# A nanobody against a Rhodobacterales tail assembly chaperone

The target was a tail assembly chaperone from Rhodobacterales.

Target sequence: MTKFILADTPRYWWPVVVNMPDTDNPGQFAERTFKVLFEPRDQDAEAAERACVLAILDVEEQLKEDRMSLAAVIKDWDEIVDTDKTPVPFNAAKVDQMLRQPWARVAVWTAYHESMAGGAHLGN

Starting nanobody (both chains are numbered sequentially): QVQLVESGGGLVQPGRSLRLSCAASGYSIKYLLTAWYRQAPGKQRELVASIFGDTDTDYADSVKGRFTISRDNGKNTVYLQMNSLKPEDTAVYYCNVRLEGYWGQGTQVTVSS

Predicted starting complex, target first:
């Protein structure tokens, strides 16, 4: 029996799909994946976040706010490795490093909003 | 490559209409906040309209009722329909999504007799 659980601040794992340049095939993109543990903001906080970012006119300040806003809903990650195939630990510095990459930041924003929009057809 | 390209500007008489387009490539904009900004000569860039999701739109007071932002997910494109244009709408219009560390060239809109 599967029931809807009403929670104040749910946390859930969600896949992130990054489309980024393929270093082995110039001019082509490669798909990379990892997982993020999201804790979403409520609807009013999301609307306030959108208004805040849109009001910032300085490009560098807007990007910094964008990274901080997204970092605030990321609580853990999995399936991220370094060049030695060692898992990259989850911490604020590594999250900021990841979000400074435009391909990664767009992919995480897309995954975050997709997870909140729903759309998966639930089976039995 | 993640890229946004603005188009659709031009020179028009007051009271006429234009539709601006912002085409994205390299990623889907379906779940991303997208906005139009404009900058007139000698003025600070200002937010004109924003869209998030299918129906979550917002507008600057100066354009409410005249401008409409919309999105076509099949074309991965955001539009700004600008009706009843006035001389004070003259500006370079920029499209922005949560990926740009750089404002592009924009598209010029000139409303003049």
């Amino acid at each position: 029996m599967t029931k809807f659980i009403l929670a104040d601040t749910p946390r859930y794992w969600w896949p992130v799909v990054v489309n980024m340049p393929d270093t082995d095939n110039p001019g082509q993109f490669a798909e990379r994946t990892f997982k993020v543990l999201f804790e979403p903001r409520d609807q009013d906080a999301e609307a306030a976040e959108r208004a805040c970012v849109l009001a910032i006119l300085d490009v560098e300040e807007q990007l910094k706010e964008d990274r901080m806003s997204l970092a605030a809903v990321i609580k853990d990650w999995d399936e991220i490795v370094d060049t030695d195939k060692t898992p990259v630990p989850f911490n604020a510095a590594k999250v900021d490093q990841m979000l400074r990459q435009p391909w990664a930041r767009v992919a995480v924003w897309t995954a975050y909003h997709e997870s909140m929009a729903g759309g998966a057809h639930l089976g039995n | 490559q993640v890229q946004l390209v603005e188009s659709g500007g031009g020179l028009v008489q007051p009271g006429r209409s234009l539709r601006l387009s912002c085409a994205a490539s390299g990623y889907s904009i379906k779940y991303l906040l997208t906005a139009w900004y404009r900058q007139a000569p000698g003025k600070q860039r200002e937010l004109v309209a924003s869209i998030f999701g299918d129906t979550d739109t917002d507008y600057a007071d100066s354009v409410k009722g005249r401008f409409t932002i919309s999105r076509d997910n099949g074309k991965n494109t955001v539009y700004l329909q600008m009706n009843s244009l006035k001389p004070e709408d003259t500006a370079v219009y920029y499209c922005n999504v949560r990926l740009e560390g750089y404002w592009g060239q924009g598209t010029q809109v000139t409303v003049s007799s």

Every structure and outcome here was computed, and none was measured.

## The CDR loops and the target's helices

The first variant was R98N+Y102R, in the binder's CDR3. R98 formed salt bridges with target E49 and D66 and lay against W109, while Y102 only grazed target V59. Predicted binding went down, so the starting sequence remained the working design. N98 kept the W109 contact and made a backbone hydrogen bond to target R105, but R102 found no steady partner. Losing the salt bridges was a plausible cause, though neither edit was tested alone.

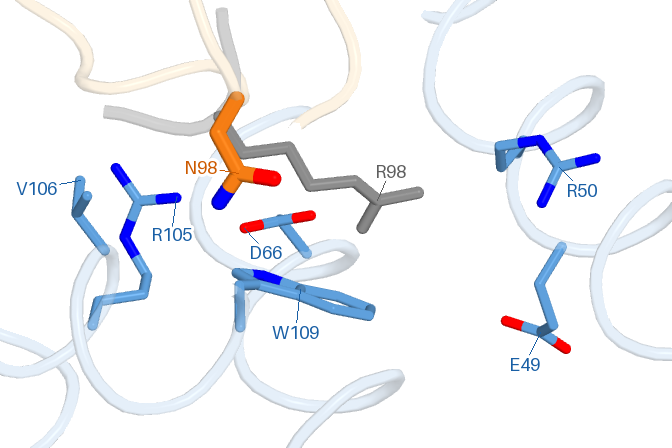
R98N near target E49, D66, R105 and W109, with the old side chain gray, the new one orange and target residues blue. Each close-up shows one of several predicted models, with close polar atoms joined by dashes; the text follows the consensus of the predictions, so the two can differ.

Y31W enlarged a CDR1 ring that rested on target T110, H113 and E114. The modelled interface was about as good as the working design's, and the edit was set aside. Tryptophan kept those neighbors and reached target A117, so the site seemed to have room for it, without an evident reward.

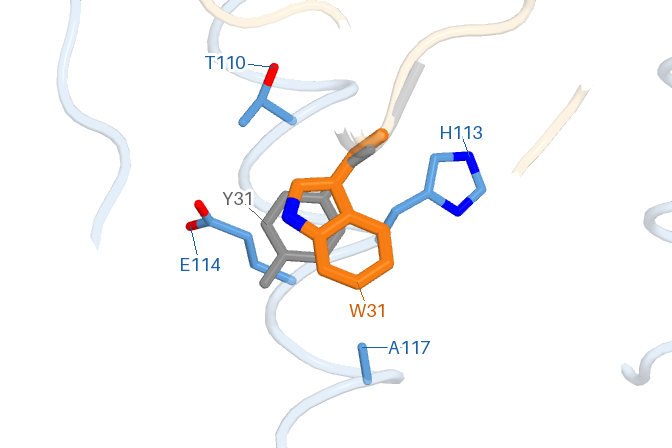
Y31W beside target T110, H113, E114 and A117.

Next came L33G+N96Y. In CDR1, L33 lay against target R50 and L54, and in CDR3, N96 brushed target Q62. The predicted result was a large loss of affinity, and the pair was dropped. Y96 met target L54 and Q62, but G33 held no steady contact. Glycine has no side chain and loosens the backbone, so stripping the leucine from L54 may have cost more than the new ring could repay.

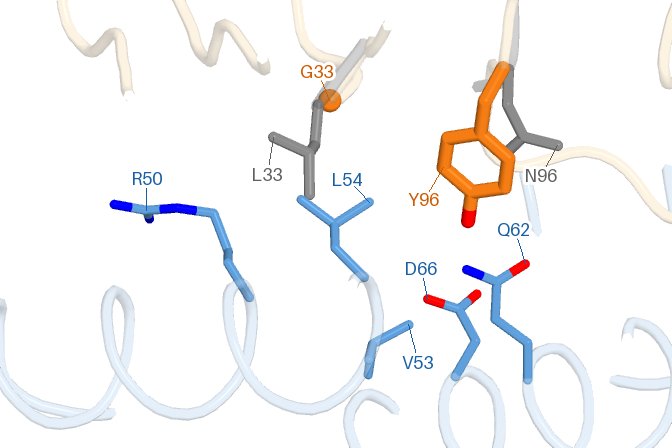
L33G+N96Y with target R50, V53, L54 and Q62.

F52Y added a hydroxyl to the CDR2 ring that sat against target R50 and H113. It was predicted to be neutral for binding and was not kept. Y52 preserved both contacts and hydrogen-bonded to H113. Such a bond often gains little, because both partners must give up bonds to water.

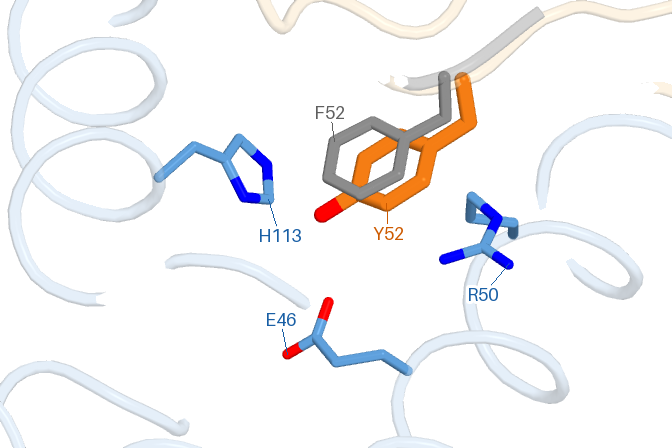
F52Y beside target R50 and H113.

L32Y+F52Y repeated that edit while replacing the CDR1 leucine that touched target W109. With both in place, the binder was expected to bind far more loosely, so neither was retained. Y52 behaved as before, whereas Y32 left W109 and hydrogen-bonded to target T110 and the backbone of V106. Since F52Y alone had been neutral, L32Y was the likely culprit, perhaps because a bulky, polar-tipped ring fitted poorly there.

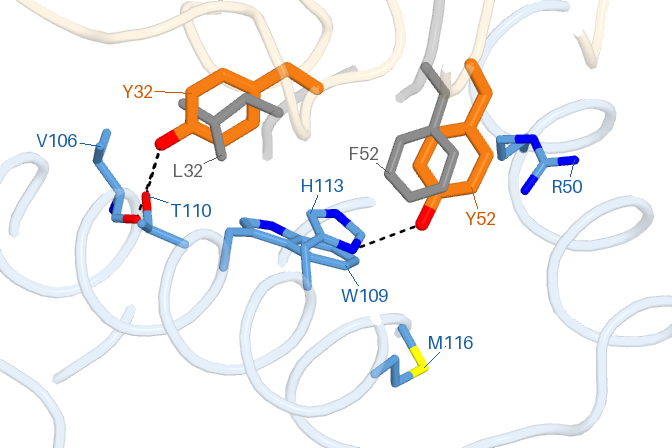
L32Y+F52Y among target R50, V106, W109, T110 and H113.

D56N+N96F neutralized the CDR2 aspartate paired with target R50 and replaced the asparagine skimming target Q62. Computed binding stayed put, as did the working design. N56 lost the salt bridge, while F96 settled against target L54 and Q62. The effects may have cancelled, or both may have been small. Either way, a ring at 96 could be tolerated, which strengthened the earlier suspicion of L33G.

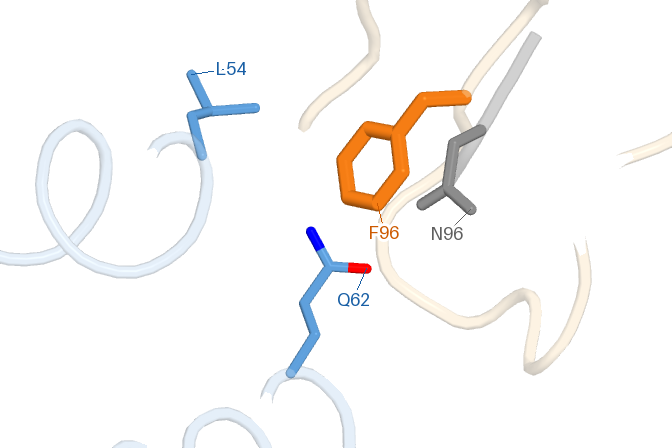
N96F beside target L54 and Q62.

## CDR3 and the surface around target D66

In L99Y+Y102E, the outgoing L99 touched target V106 and made a backbone hydrogen bond to target R105, and Y102 lay at the fringe of target V59. The predicted interface roughly matched that of the working design, which was retained. Y99 kept the leucine's contacts and added target D66 and W109, while E102 remained peripheral. A ring evidently fitted at 99, but the contacts did not explain why the pair gained nothing.

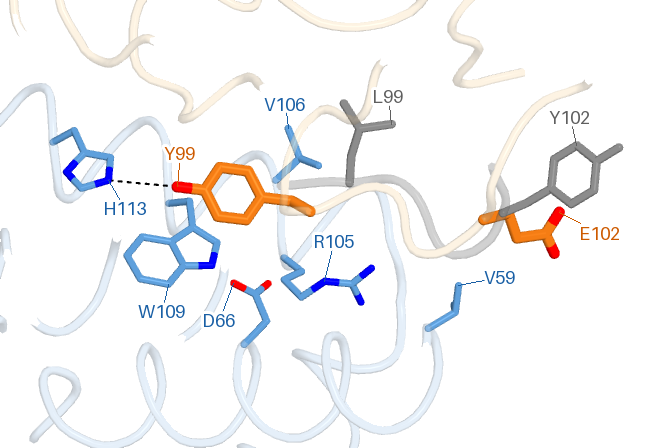
L99Y+Y102E near target V59, D66, R105, V106 and W109.

E100M replaced a glutamate that had only faint contact with target L63 and R105. A gain of affinity was predicted, and this variant became the working design. M100 itself merely grazed L63, so its own contacts did not explain the gain. Elsewhere, binder Y31 gained a backbone hydrogen bond to target W109, and binder R98 bonded to the backbone of target V53 while leaving E49 and W109. Removing the charge may have let the loops seat differently.

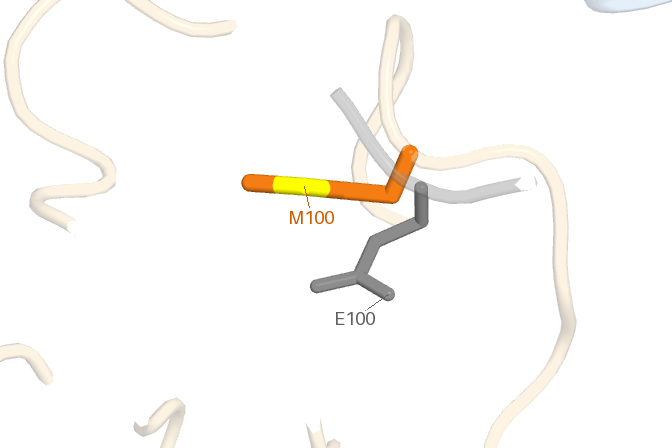
E100M, with no target residue close enough to be drawn.

R98W+L99N altered two closely engaged residues. R98 now bonded to the backbones of target V53 and Q62 and paired with D66, while L99 lay among target D66, R105, V106 and W109. The pair was predicted to be detrimental to binding and was discarded. W98 covered a broad patch but lost the salt bridge and both hydrogen bonds. N99 bonded to D66 but no longer touched V106. Extra surface probably could not replace arginine's polar links, although the smaller, polar N99 may also have contributed.

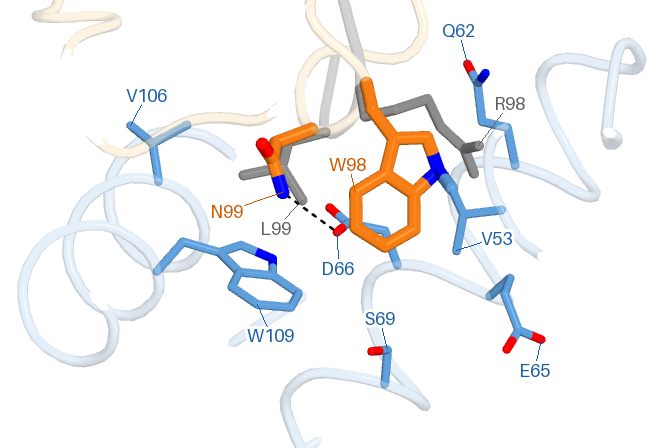
R98W+L99N among target V53, Q62, E65, D66, V106 and W109.

Y31W+L99F followed. Y31 touched target T110, E114 and L122 and had its backbone bond to W109, and L99 still occupied the patch beside target D66. The resulting binder was expected to hold the target more tightly and became the working design. W31 spread across target T110, H113, E114 and A117. F99 kept backbone bonds to target D66 and R105 and reached L70, giving up V106. Nonpolar burial at 99 was a plausible source of the gain. However, Y31W had been neutral only before E100M, and tyrosine at 99 had been tried only with another edit, so the credit stayed with the pair.

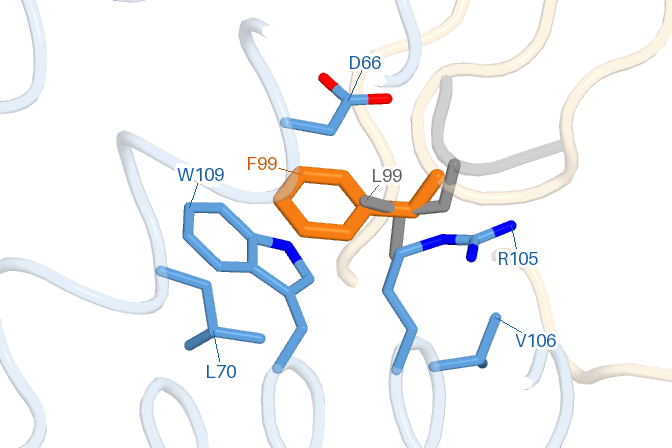
L99F among target D66, L70, R105, V106 and W109.

## The patches around target L54 and V106

Y27R+L33V changed two CDR1 residues: Y27 covered target P102, W103 and V106, and L33 touched target R50 and L54. Modelled binding fell, and the working design stood. R27 retained only V106. V33 kept both neighbors, but binder R98 lost its bonds to the target backbone. A charged, flexible chain was probably a poor substitute for a ring on this nonpolar patch, and the shorter valine may also have disturbed the fit.

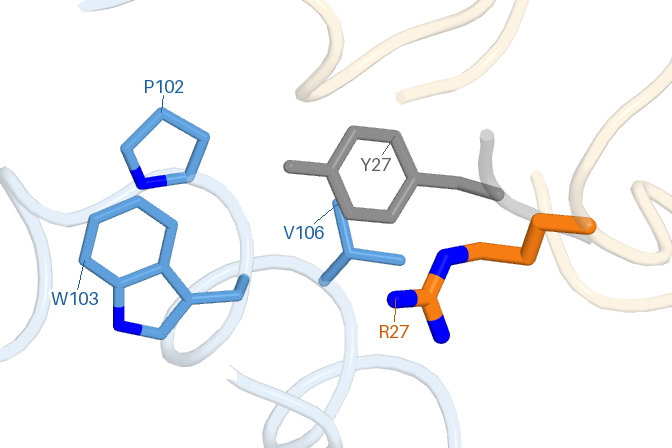
Y27R near target P102, W103 and V106.

S28T+R98M replaced a CDR1 serine that just reached target V106, along with the arginine linked to target V53, Q62 and D66. The computed interface was far poorer than the working design's, and the variant was dropped. T28 had no steady contact. M98 lay against target V53, L54 and Q62 without any polar link, and binder Y27 and W31 also lost contacts. Methionine mimics arginine's long stem but lacks its charged head, which suggested that the head mattered.

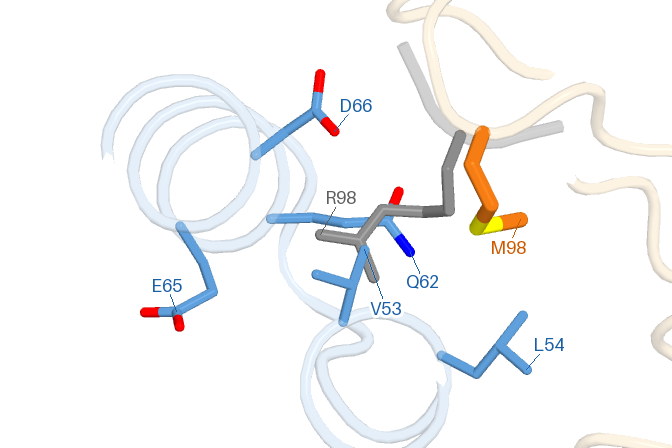
R98M among target V53, L54, Q62 and D66.

L33I+N96T introduced two side chains that branch close to the backbone. L33 touched target R50 and L54, and N96 by now hydrogen-bonded to target Q62. The prediction was a loss of affinity, so neither edit was kept. I33 exchanged L54 for target W109, and T96 had no steady partner. Isoleucine's shape and threonine's shorter reach could each have contributed.

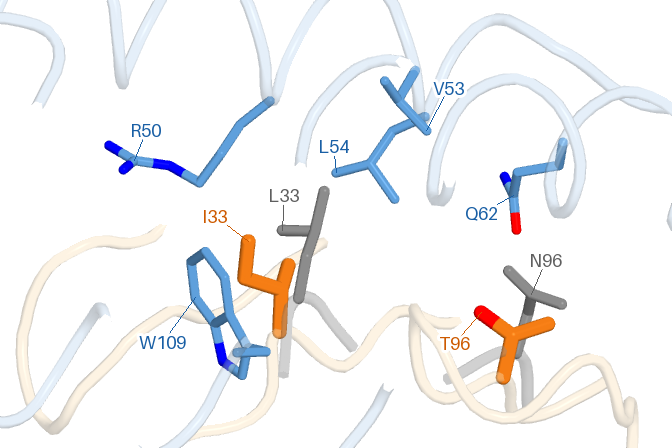
L33I+N96T near target R50, L54, Q62 and W109.

## Around target R50 and D66

F52Q+R98H replaced the ring against target R50 and H113 and the arginine paired with target D66. Together they were predicted to harm binding and were left behind. Q52 kept both neighbors and bonded to H113. H98 hydrogen-bonded to D66 but lost the salt bridge and both bonds to the target backbone. Histidine is shorter and usually uncharged, so it probably could not do arginine's job, though losing the ring at 52 may have mattered too.

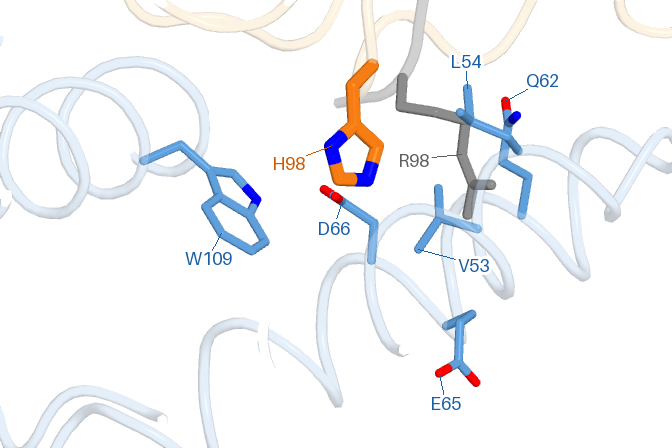
R98H near target V53, Q62 and D66.

S50V+F52L lay within CDR2, where binder S50 touched target L54 and F52 rested on target R50 and H113. With these edits the binder was expected to bind more loosely, and the working design was unchanged. V50 still touched L54, but L52 only skimmed its target neighbors. A flat ring can stack against arginine and histidine in a way leucine cannot, making position 52 the likelier source of the loss.

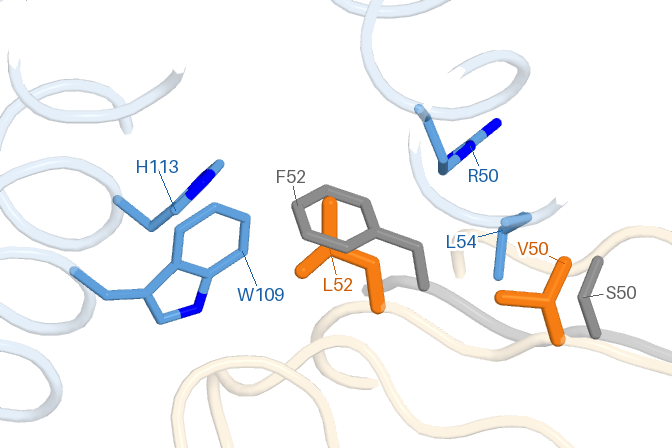
S50V+F52L near target R50, L54, W109 and H113.

## The rim of the interface and the adjoining core

D58N+M100L involved a CDR2 aspartate with no steady target contact and a methionine that grazed target R105. Predicted binding rose, and the pair entered the working design. N58 remained out of steady contact, while L100 lightly brushed target L63, R105 and V106. The contacts offered little explanation. Removing a negative charge or using a less flexible side chain might have helped.

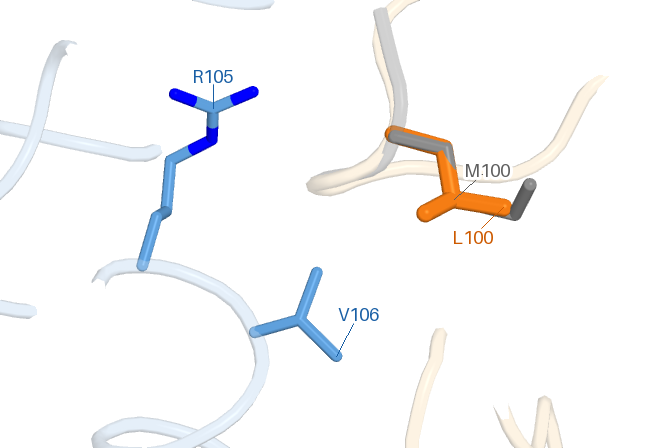
M100L near target R105 and V106.

Y27L+G101I replaced the tyrosine lying on target W103 and V106 and a CDR3 glycine at the edge of target V59 and L63. The modelled interface was much worse than the working design's, and the pair was discarded. Neither new residue held a steady contact, and the binder shifted, breaking the hydrogen bond from its framework Y37 to the backbone of target L54. The lost ring may have been responsible, or the loop may have needed glycine's flexibility.

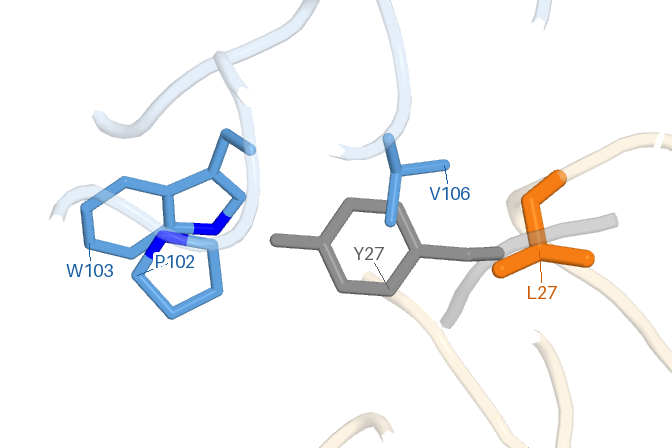
Y27L near target P102, W103 and V106.

S50D put a charge where the binder's serine touched target L54. Affinity was predicted to fall, and the serine stayed. D50 formed a salt bridge with target R50 and still touched L54, but binder F52 lost its contact with that arginine. The bridge probably did not repay the cost of burying a charge beside leucine and disturbing the ring's packing.

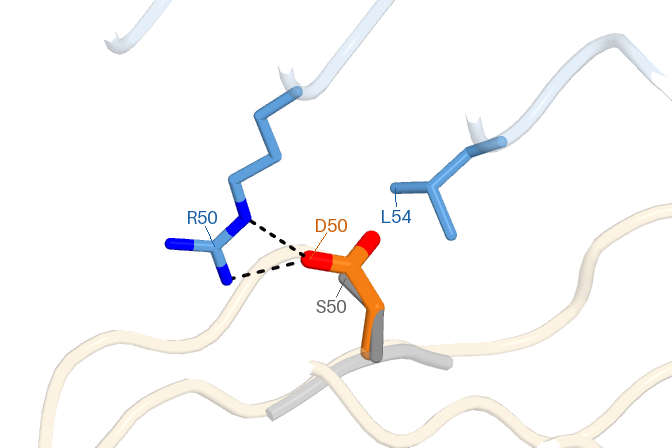
S50D beside target R50 and L54.

Y27L+L33R changed the residues resting on target W103 and V106 and on target R50 and L54, respectively. The pair was predicted to be strongly detrimental to binding and was not carried forward. L27 scarcely reached V106, and R33 brought a positive charge close to target R50. The binder's framework W103 also lost its hold on target L57. Charge repulsion and the missing ring were both plausible causes.

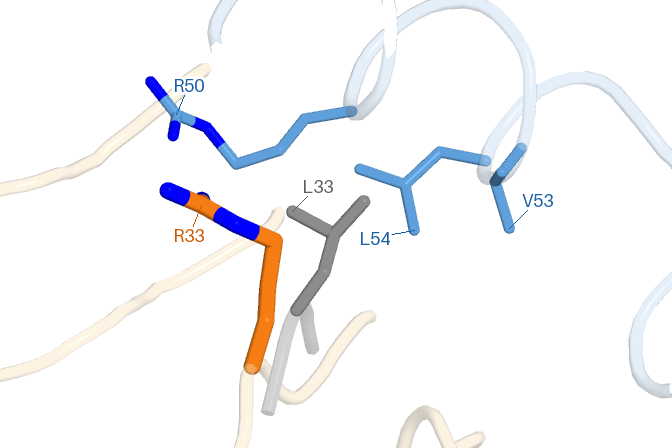
L33R near target R50, V53 and L54.

## The whole interface

The best design overall came from E100M, then Y31W+L99F, then D58N+M100L. It was predicted to bind far better than the starting nanobody, and its modelled interface was a confident one.

Final sequence: QVQLVESGGGLVQPGRSLRLSCAASGYSIKWLLTAWYRQAPGKQRELVASIFGDTDTNYADSVKGRFTISRDNGKNTVYLQMNSLKPEDTAVYYCNVRFLGYWGQGTQVTVSS

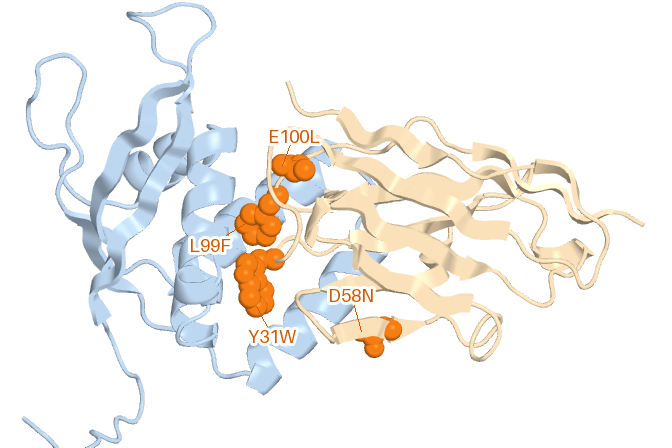
The final complex, with the target pale blue, the binder pale orange and the side chains that differ from the start as orange spheres.

The predictions favored arginine at binder position 98, pairing with target D66 and bonding to the backbones of V53 and Q62. Beside it they favored phenylalanine at 99, against target L70, R105 and W109, and an uncharged, nonpolar residue at 100. They also favored aromatic rings at 27 for target W103 and V106, at 31 for target H113 and E114, and at 52 for target R50 and H113. Leucine at 33 and serine at 50 suited target L54, while the binder's framework Y37, L47 and W103 held the stretch from target L54 to L57. Most of these preferences rested on paired edits, so their individual weights remained uncertain.

The predictions argued against replacing binder R98 or L33, losing the rings at 27 or 52, putting tyrosine at 32, or placing a charge at 33 or 50. A new hydrogen bond or salt bridge was not enough in itself to improve predicted binding, so they favored keeping these polar anchors and close nonpolar fits intact.